The starting design was a 67-residue helical minibinder that sat against a mostly helical face of Cmr5, a bacterial protein associated with the CRISPR type III-B/RAMP module. All structures here were computed, and each effect on binding was a call made from the predicted interface, not a measurement.

Target sequence: MKLDFLNGMKDPYLATTEGRGVFLSGVVLGVLAVVQTPPGSSIDAAPIYKQLNFGRMQRRDIRGHISKAAKLIDIYVKNMGRDDASGAKQEAFGGIIKCVNLAEKLKAIAAEAGEMLLTCGERDLGVDGNFVFSVAFLNAEKYFWKLFKKAEEE

Starting design: MSEEEIREAIRALADEMERDHPLIDAQKPLEEHGGRVRNRVRFLAMGRRYFSPEGVALIERLERELQ

Modelled complex:
């Protein structure tokens, strides 16, 4: 898992352990929200999306969401695509559904995020943390591939 | 400000962030949070650190217009 592309974002917060932990939390939860989204629905239909309080989250909220999601990764990935009679999920999940070891990669992100967030205090995430989380969550597929991609790409 | 002027201002702010911070993709958060214009402006305001003084002034004007 490679975090060096975050240096290109030119954001001092993303150079900190907290900022990276928040970013990785957004990525893992965002990919899981995509997996949870019913065919033909937007991401706001995902249970994970509905449990989030965008803009007002605290560090303990994110840690709790990560801990809960980590326990369910295998179930979510195992059920991905099984109820898709229309094929709409296969088109939406095209790259993610074909990801080798998706569950293991998601668990690695969740573990790293949890470790990084353990070193932080319990105060509010603040404006910077909530912004970073929103960006990471809603662009999670794009950043997921950057975390595991070897070839340099802009 | 008219609705068109507000839309153009939001687009200009998103373009500024994309230009100066190209790996931050504000378009999807603006689409997903932004069924209402107030939510789009709130999201941009959370990212005010990434904007020029001119961008921050525009954000603050949008906040006043949408109170």
């Amino acid at each position: 898992m490679k975090l060096d592309f975050l240096n290109g974002m030119k954001d001092p917060y993303l150079a900190t352990t907290e900022g990276r932990g928040v970013f990785l939390s957004g990525v893992v939860l965002g990919v899981l929200a995509v997996v949870q989204t019913p065919p033909g629905s937007s991401i706001d239909a995902a249970p994970i999306y509905k449990q989030l309080n965008f803009g007002r989250m605290q560090r303990r909220d994110i840690r709790g969401h990560i801990s809960k999601a980590a326990k369910l990764i295998d179930i979510y990935v195992k059920n991905m695509g099984r109820d898709d009679a229309s094929g709409a999920k296969q088109e939406a999940f095209g790259g993610i559904i074909k990801c080798v070891n998706l569950a293991e990669k998601l668990k690695a992100i969740a573990a790293e995020a949890g470790e990084m967030l353990l070193t932080c205090g319990e105060r509010d995430l603040g404006v910077d943390g909530n912004f970073v989380f929103s960006v990471a969550f809603l662009n999670a597929e794009k950043y997921f591939w950057k975390l595991f991609k070897k070839a340099e790409e802009e | 400000m008219s609705e068109e002027e507000i839309r153009e201002a939001i687009r200009a702010l998103a373009d500024e962030m994309e230009r100066d911070h190209p790996l931050i993709d504000a378009q999807k958060p603006l689409e997903e949070h932004g069924g209402r214009v107030r939510n789009r402006v709130r999201f941009l305001a959370m990212g005010r650190r990434y904007f020029s003084p001119e961008g921050v002034a525009l954000i603050e004007r949008l906040e006043r217009e949408l109170q």

The binder's loop from H21 to D25 lay near target M9 and N139. Its second helix rested on target L138, and its third covered target F131 and reached D11 and D128. Each design was made from the best one so far, the parent, and compared with it.

The first substitution, I24→M, changed a loop residue that touched target M9, F131 and V135. Against the parent, predicted binding was a tie, and I24 stayed. Methionine kept F131 and V135 but left M9, while binder M46 reached target N130. One hydrophobic side chain probably stood in adequately for the other.

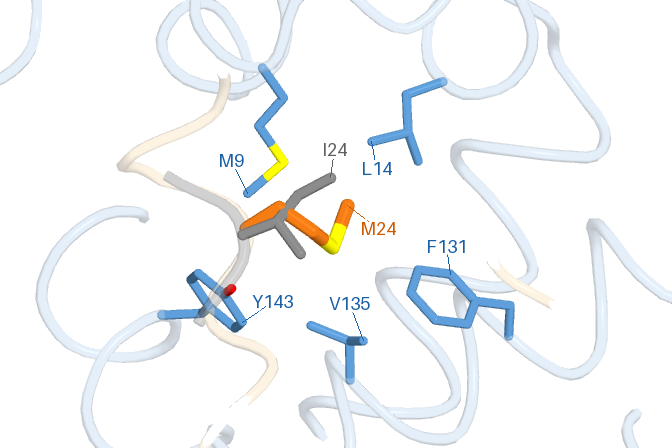
I24→M near target M9, F131 and V135, with the old side chain gray, the new one orange and target residues blue. Only one of the repeated predictions is pictured each time, with dashes for its possible hydrogen bonds; the discussion ignores those that don't recur across predictions.

E32→W replaced a second-helix glutamate lying against target I43 and L138. Introduced into this binder, it improved predicted binding and was carried forward. Tryptophan touched only L138; elsewhere, binder F43 gained target S134, the L23 backbone bonded to target K142, and D25 lost its salt bridge to that lysine. A large ring may have suited the nonpolar surface better than a carboxylate.

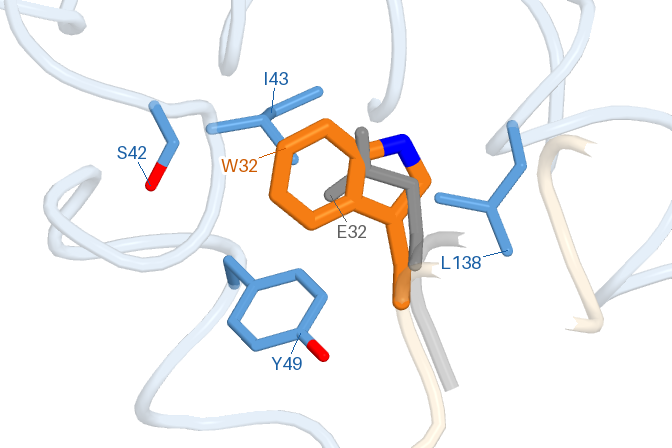
E32→W beside target I43, Y49 and L138.

P29→L/Y50→K altered a second-helix proline resting on target L138 and a third-helix tyrosine that hydrogen-bonded to target D11 and leaned on F131. The pair greatly weakened predicted affinity and was dropped. The binder could no longer be placed reliably on the target. Losing the tyrosine's ring and hydroxyl may have contributed, but the two effects could not be separated.

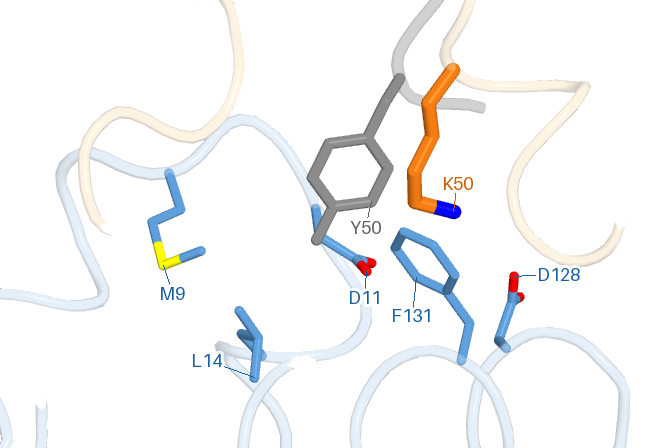
Y50→K with target M9, D11, D128 and F131.

L23→E changed a loop leucine nestled among target F5, G8, M9 and K146, with its backbone bonded to K142 and Y143. The computed binding outlook was negative, so L23 stayed. Glutamate retained only the M9 contact, probably because a charged group fitted poorly in this largely nonpolar patch, even with lysines nearby.

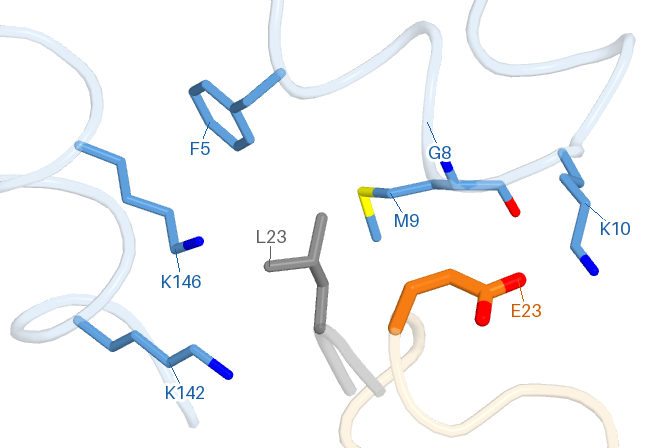
L23→E among target F5, G8, M9, K142 and K146.

M46→N shortened a third-helix residue that spanned target G55, V127, N130 and F131. It yielded a much looser binder in the prediction and was discarded. Asparagine held V127 and F131 but lost G55 and N130, and the binder's loop gave up hydrogen bonds to target M9 and K142. The side chain was probably too short to bridge the site.

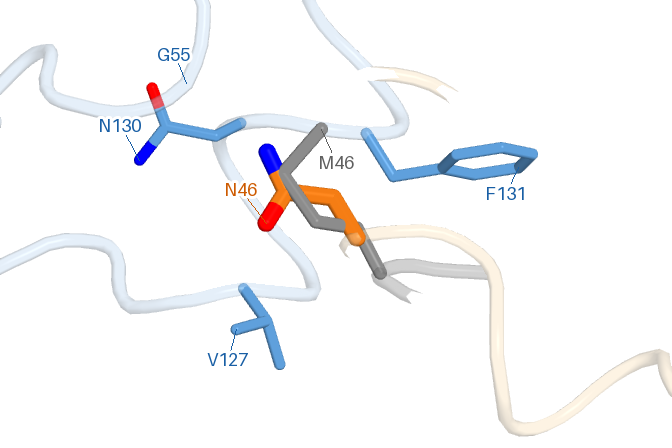
M46→N facing target G55, V127, N130 and F131.

P29→I replaced the proline that touched target L138. In predicted binding, the advantage went to the variant, which became the parent. Isoleucine kept L138 and added target V135 and N139, although binder K28 slipped off L138. Its branched side chain seemed to fill the space along the target helix more fully.

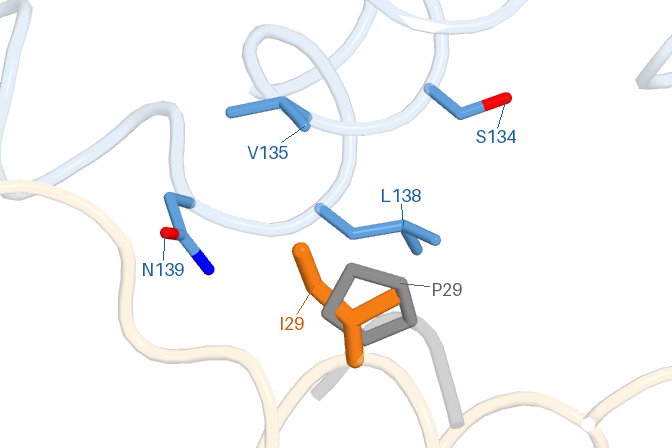
P29→I alongside target V135, L138 and N139.

I29→L exchanged that isoleucine, seated on target V135, L138 and N139, for its isomer. In this binder, it severely impaired modelled binding, and I29 stayed. Leucine missed N139, and binder F43 lost target V135. Since size and hydrophobicity hardly changed, the position of the branch was the likely cause.

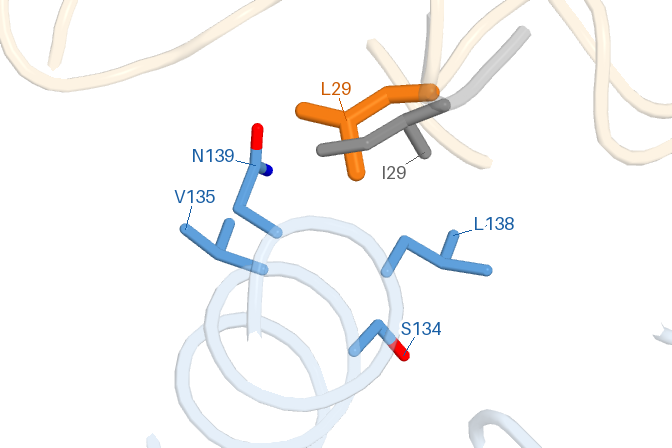
I29→L alongside target S134, V135, L138 and N139.

H33→L/M46→Q changed a second-helix histidine on target L138 and the methionine spanning target G55, V127, N130 and F131. The pair improved predicted affinity, and both were carried forward. Leucine added target F54, while glutamine kept G55, V127 and F131 and hydrogen-bonded to the G55 backbone. Binder R42 also reached G55, and the W32 backbone bonded to target Y49. A better hold on the target's F54–G55 loop was a plausible reason, though neither substitution could be credited alone.

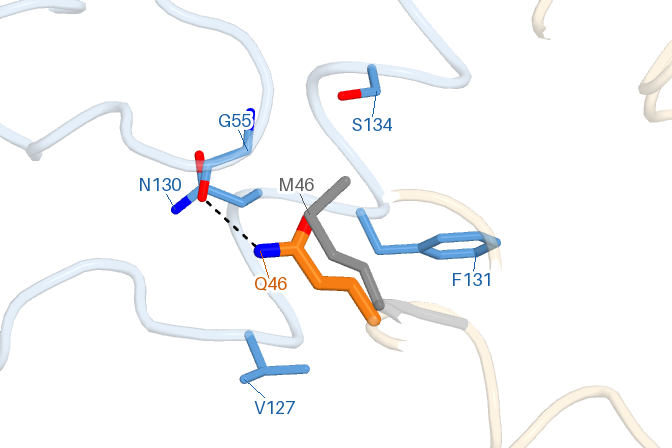
M46→Q facing target G55, V127, N130 and F131.

H21→I replaced a loop histidine that hydrogen-bonded to the backbone of target M9. The predicted outlook for binding was strongly negative, and H21 was retained. Isoleucine touched target M9 and F131 but could not supply that bond. Binder L23 lost target F5 and M9, and the backbone bond to target Y143 passed from L23 to P22, suggesting that histidine had held the loop in register.

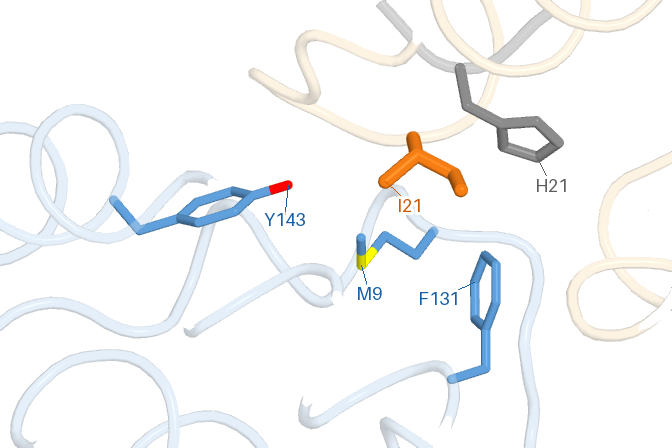
H21→I near target M9, F131 and Y143.

I29→L came up again in the parent carrying L33 and Q46, where isoleucine still met target V135, L138 and N139. It gave a far looser binder by computation and was not kept. Leucine again missed N139, and binder L33 left target F54. New hydrogen bonds from binder K28 and the W32 side chain apparently did not make up for the poorer fit.

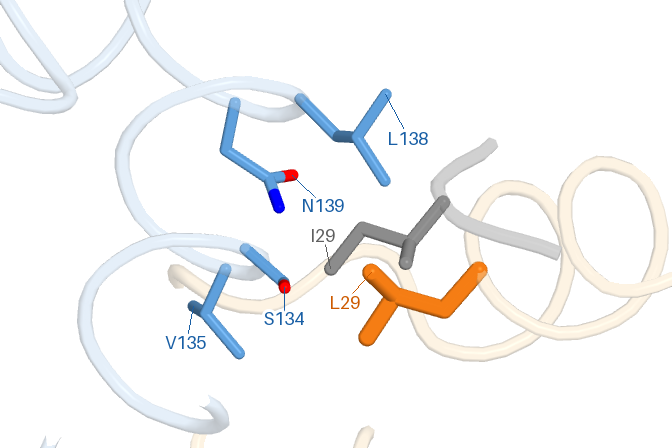
I29→L with target V135, L138 and N139 around it.

F43→V removed a third-helix ring that lay across target F131, S134 and V135. The predicted advantage went to the parent by a wide margin. Valine only grazed F131 and S134, and binder L23, I29 and R42 also shed contacts. The smaller side chain probably left a hollow in the middle of the interface.

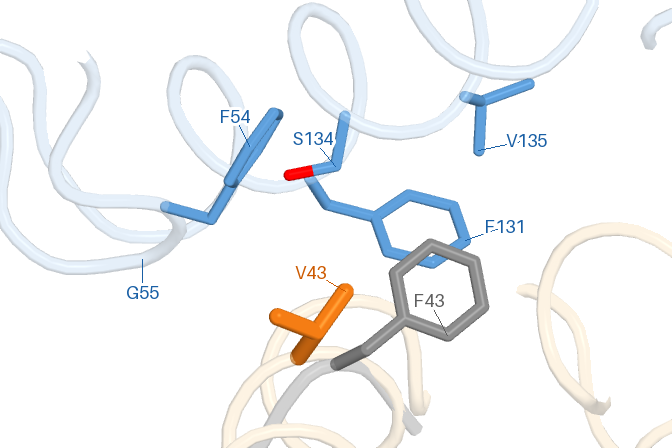
F43→V opposite target F54, F131, S134 and V135.

G47→N added a side chain where the third helix just brushed target F131. Once introduced, it sharply impaired predicted binding and was dropped. No dependable bound arrangement emerged, so contacts could not explain the loss, but there may have been no room for a side chain.

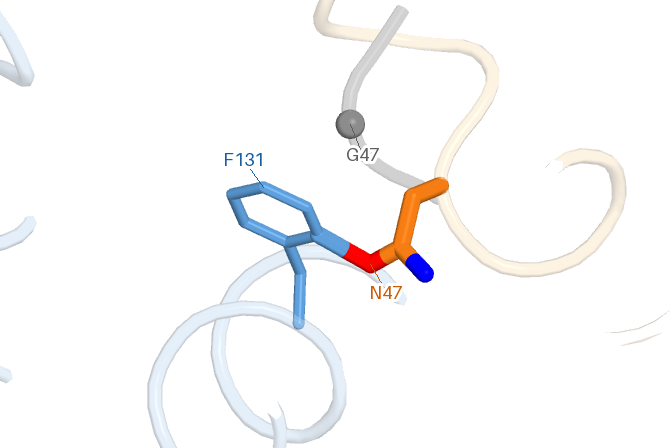
G47→N next to target F131.

R36→D reversed the charge of a binder loop residue that made no consistent contact with the target. It improved predicted affinity and joined the parent. Aspartate made no lasting contact either, so the interface offered no explanation. An effect on loop shape or overall charge was possible.

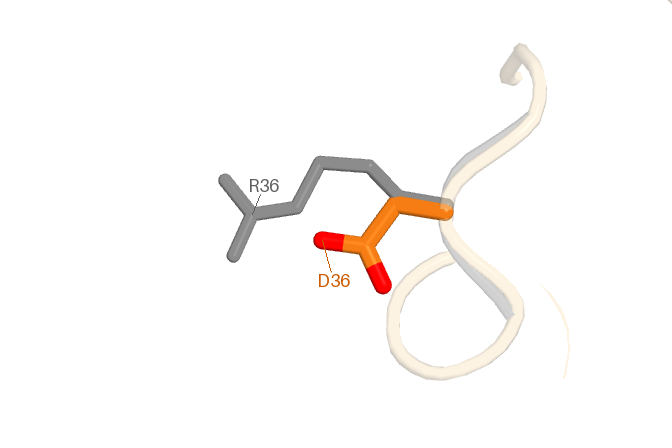
R36→D, with no target residue close enough to be drawn.

Q46→K replaced the glutamine that touched target G55 and V127 and bonded to the G55 backbone. The computed outlook was strongly unfavorable, and Q46 stayed. Lysine bonded to the backbone of target F54 instead and touched V127 and F131, while binder L33 came away from target F54 and L138. The longer, charged side chain may have disturbed the neighboring packing.

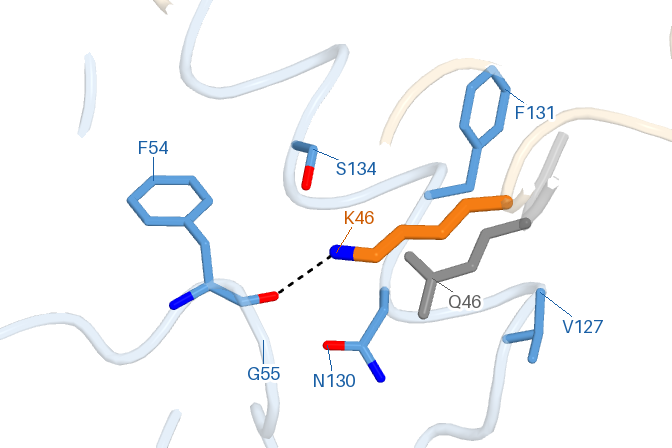
Q46→K facing target F54, G55, V127 and F131.

Q46→A cut the same glutamine, with its hold on target G55 and V127, down to a methyl group. The resulting binder was predicted to be much looser and was set aside. Alanine touched only target F131, binder L33 again lost its packing, and R42 left target G55. Like asparagine and lysine, alanine missed G55, which both methionine and glutamine reached, suggesting that this contact mattered.

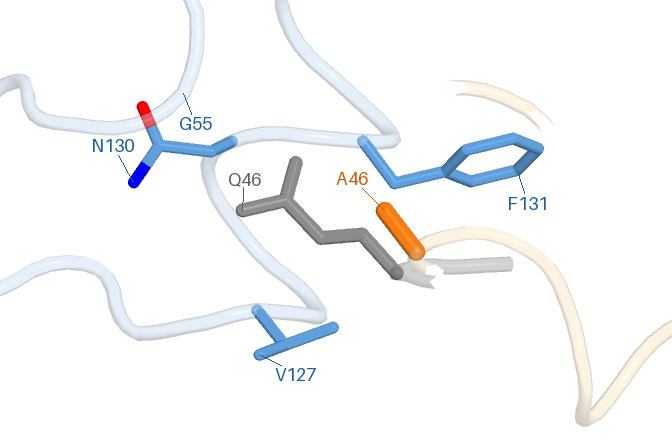
Q46→A facing target G55, V127, N130 and F131.

H21→Y/I24→K altered the loop histidine bonded to target M9 and the isoleucine resting on target V135. In modelled binding, the parent held a large advantage. The variant had no trustworthy placement on the target. A lost hydrogen bond, a charge against a nonpolar surface, or both could have been responsible.

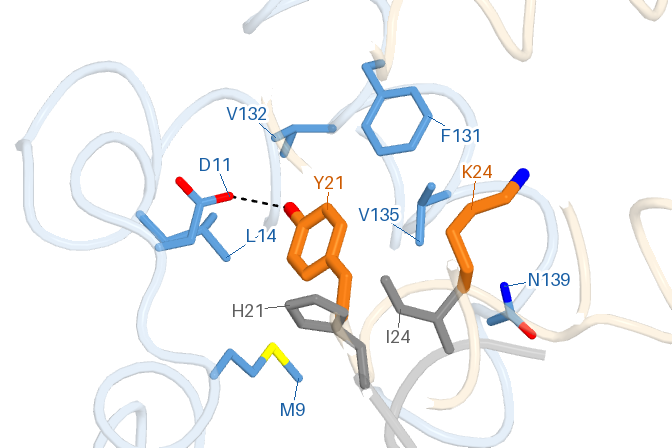
H21→Y/I24→K near target M9, F131, V135 and N139.

G47→W put a bulky ring in place of the glycine that skimmed target F131. In this binder it greatly impaired predicted binding, and G47 stayed. As with asparagine, the bound position was uncertain. The same result from a polar and an aromatic side chain suggested a lack of space where the helix approached the target.

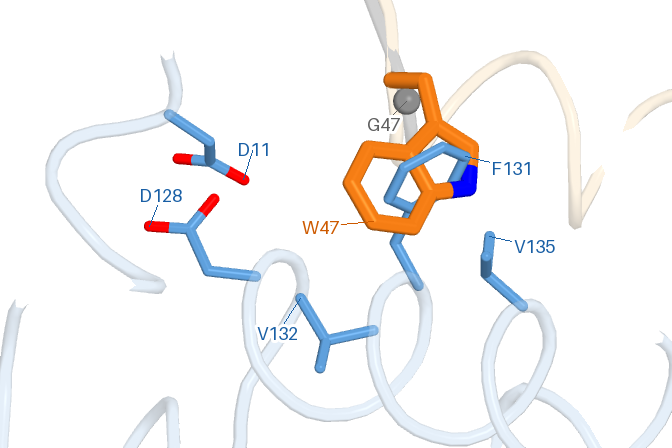
G47→W laid onto the parent's pose, with target D11, D128, F131, V132 and V135.

The best design overall carried P29→I/E32→W/H33→L/R36→D/M46→Q. It was predicted to bind far better than the starting design, and its interface was modelled with confidence.

Final design: MSEEEIREAIRALADEMERDHPLIDAQKILEWLGGDVRNRVRFLAQGRRYFSPEGVALIERLERELQ

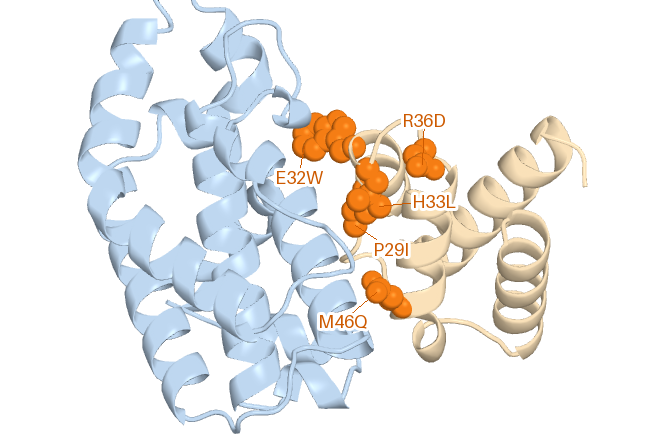
The whole final complex, with the target pale blue, the binder pale orange and side chains that differ from the start as orange spheres.

The predictions favored close-fitting hydrophobic cover of target F131, V135 and L138. On the binder, that meant phenylalanine at 43, isoleucine at 29 and tryptophan at 32, with glycine at 47 apparently leaving room for close approach. At one edge they favored binder L23 against target F5 and M9, with H21 bonding to the M9 backbone. At the other they favored binder L33 and Q46 as a pair against target F54 and G55. Binder R49 and Y50 supplied polar contacts to the acidic patch of target D11 and D128, though neither was tested alone, and aspartate at 36 was preferred for no visible reason. The predictions disfavored glutamate at 23, isoleucine at 21, leucine at 29, a smaller side chain at 43, added bulk at 47, and residues at 46 that failed to meet target G55.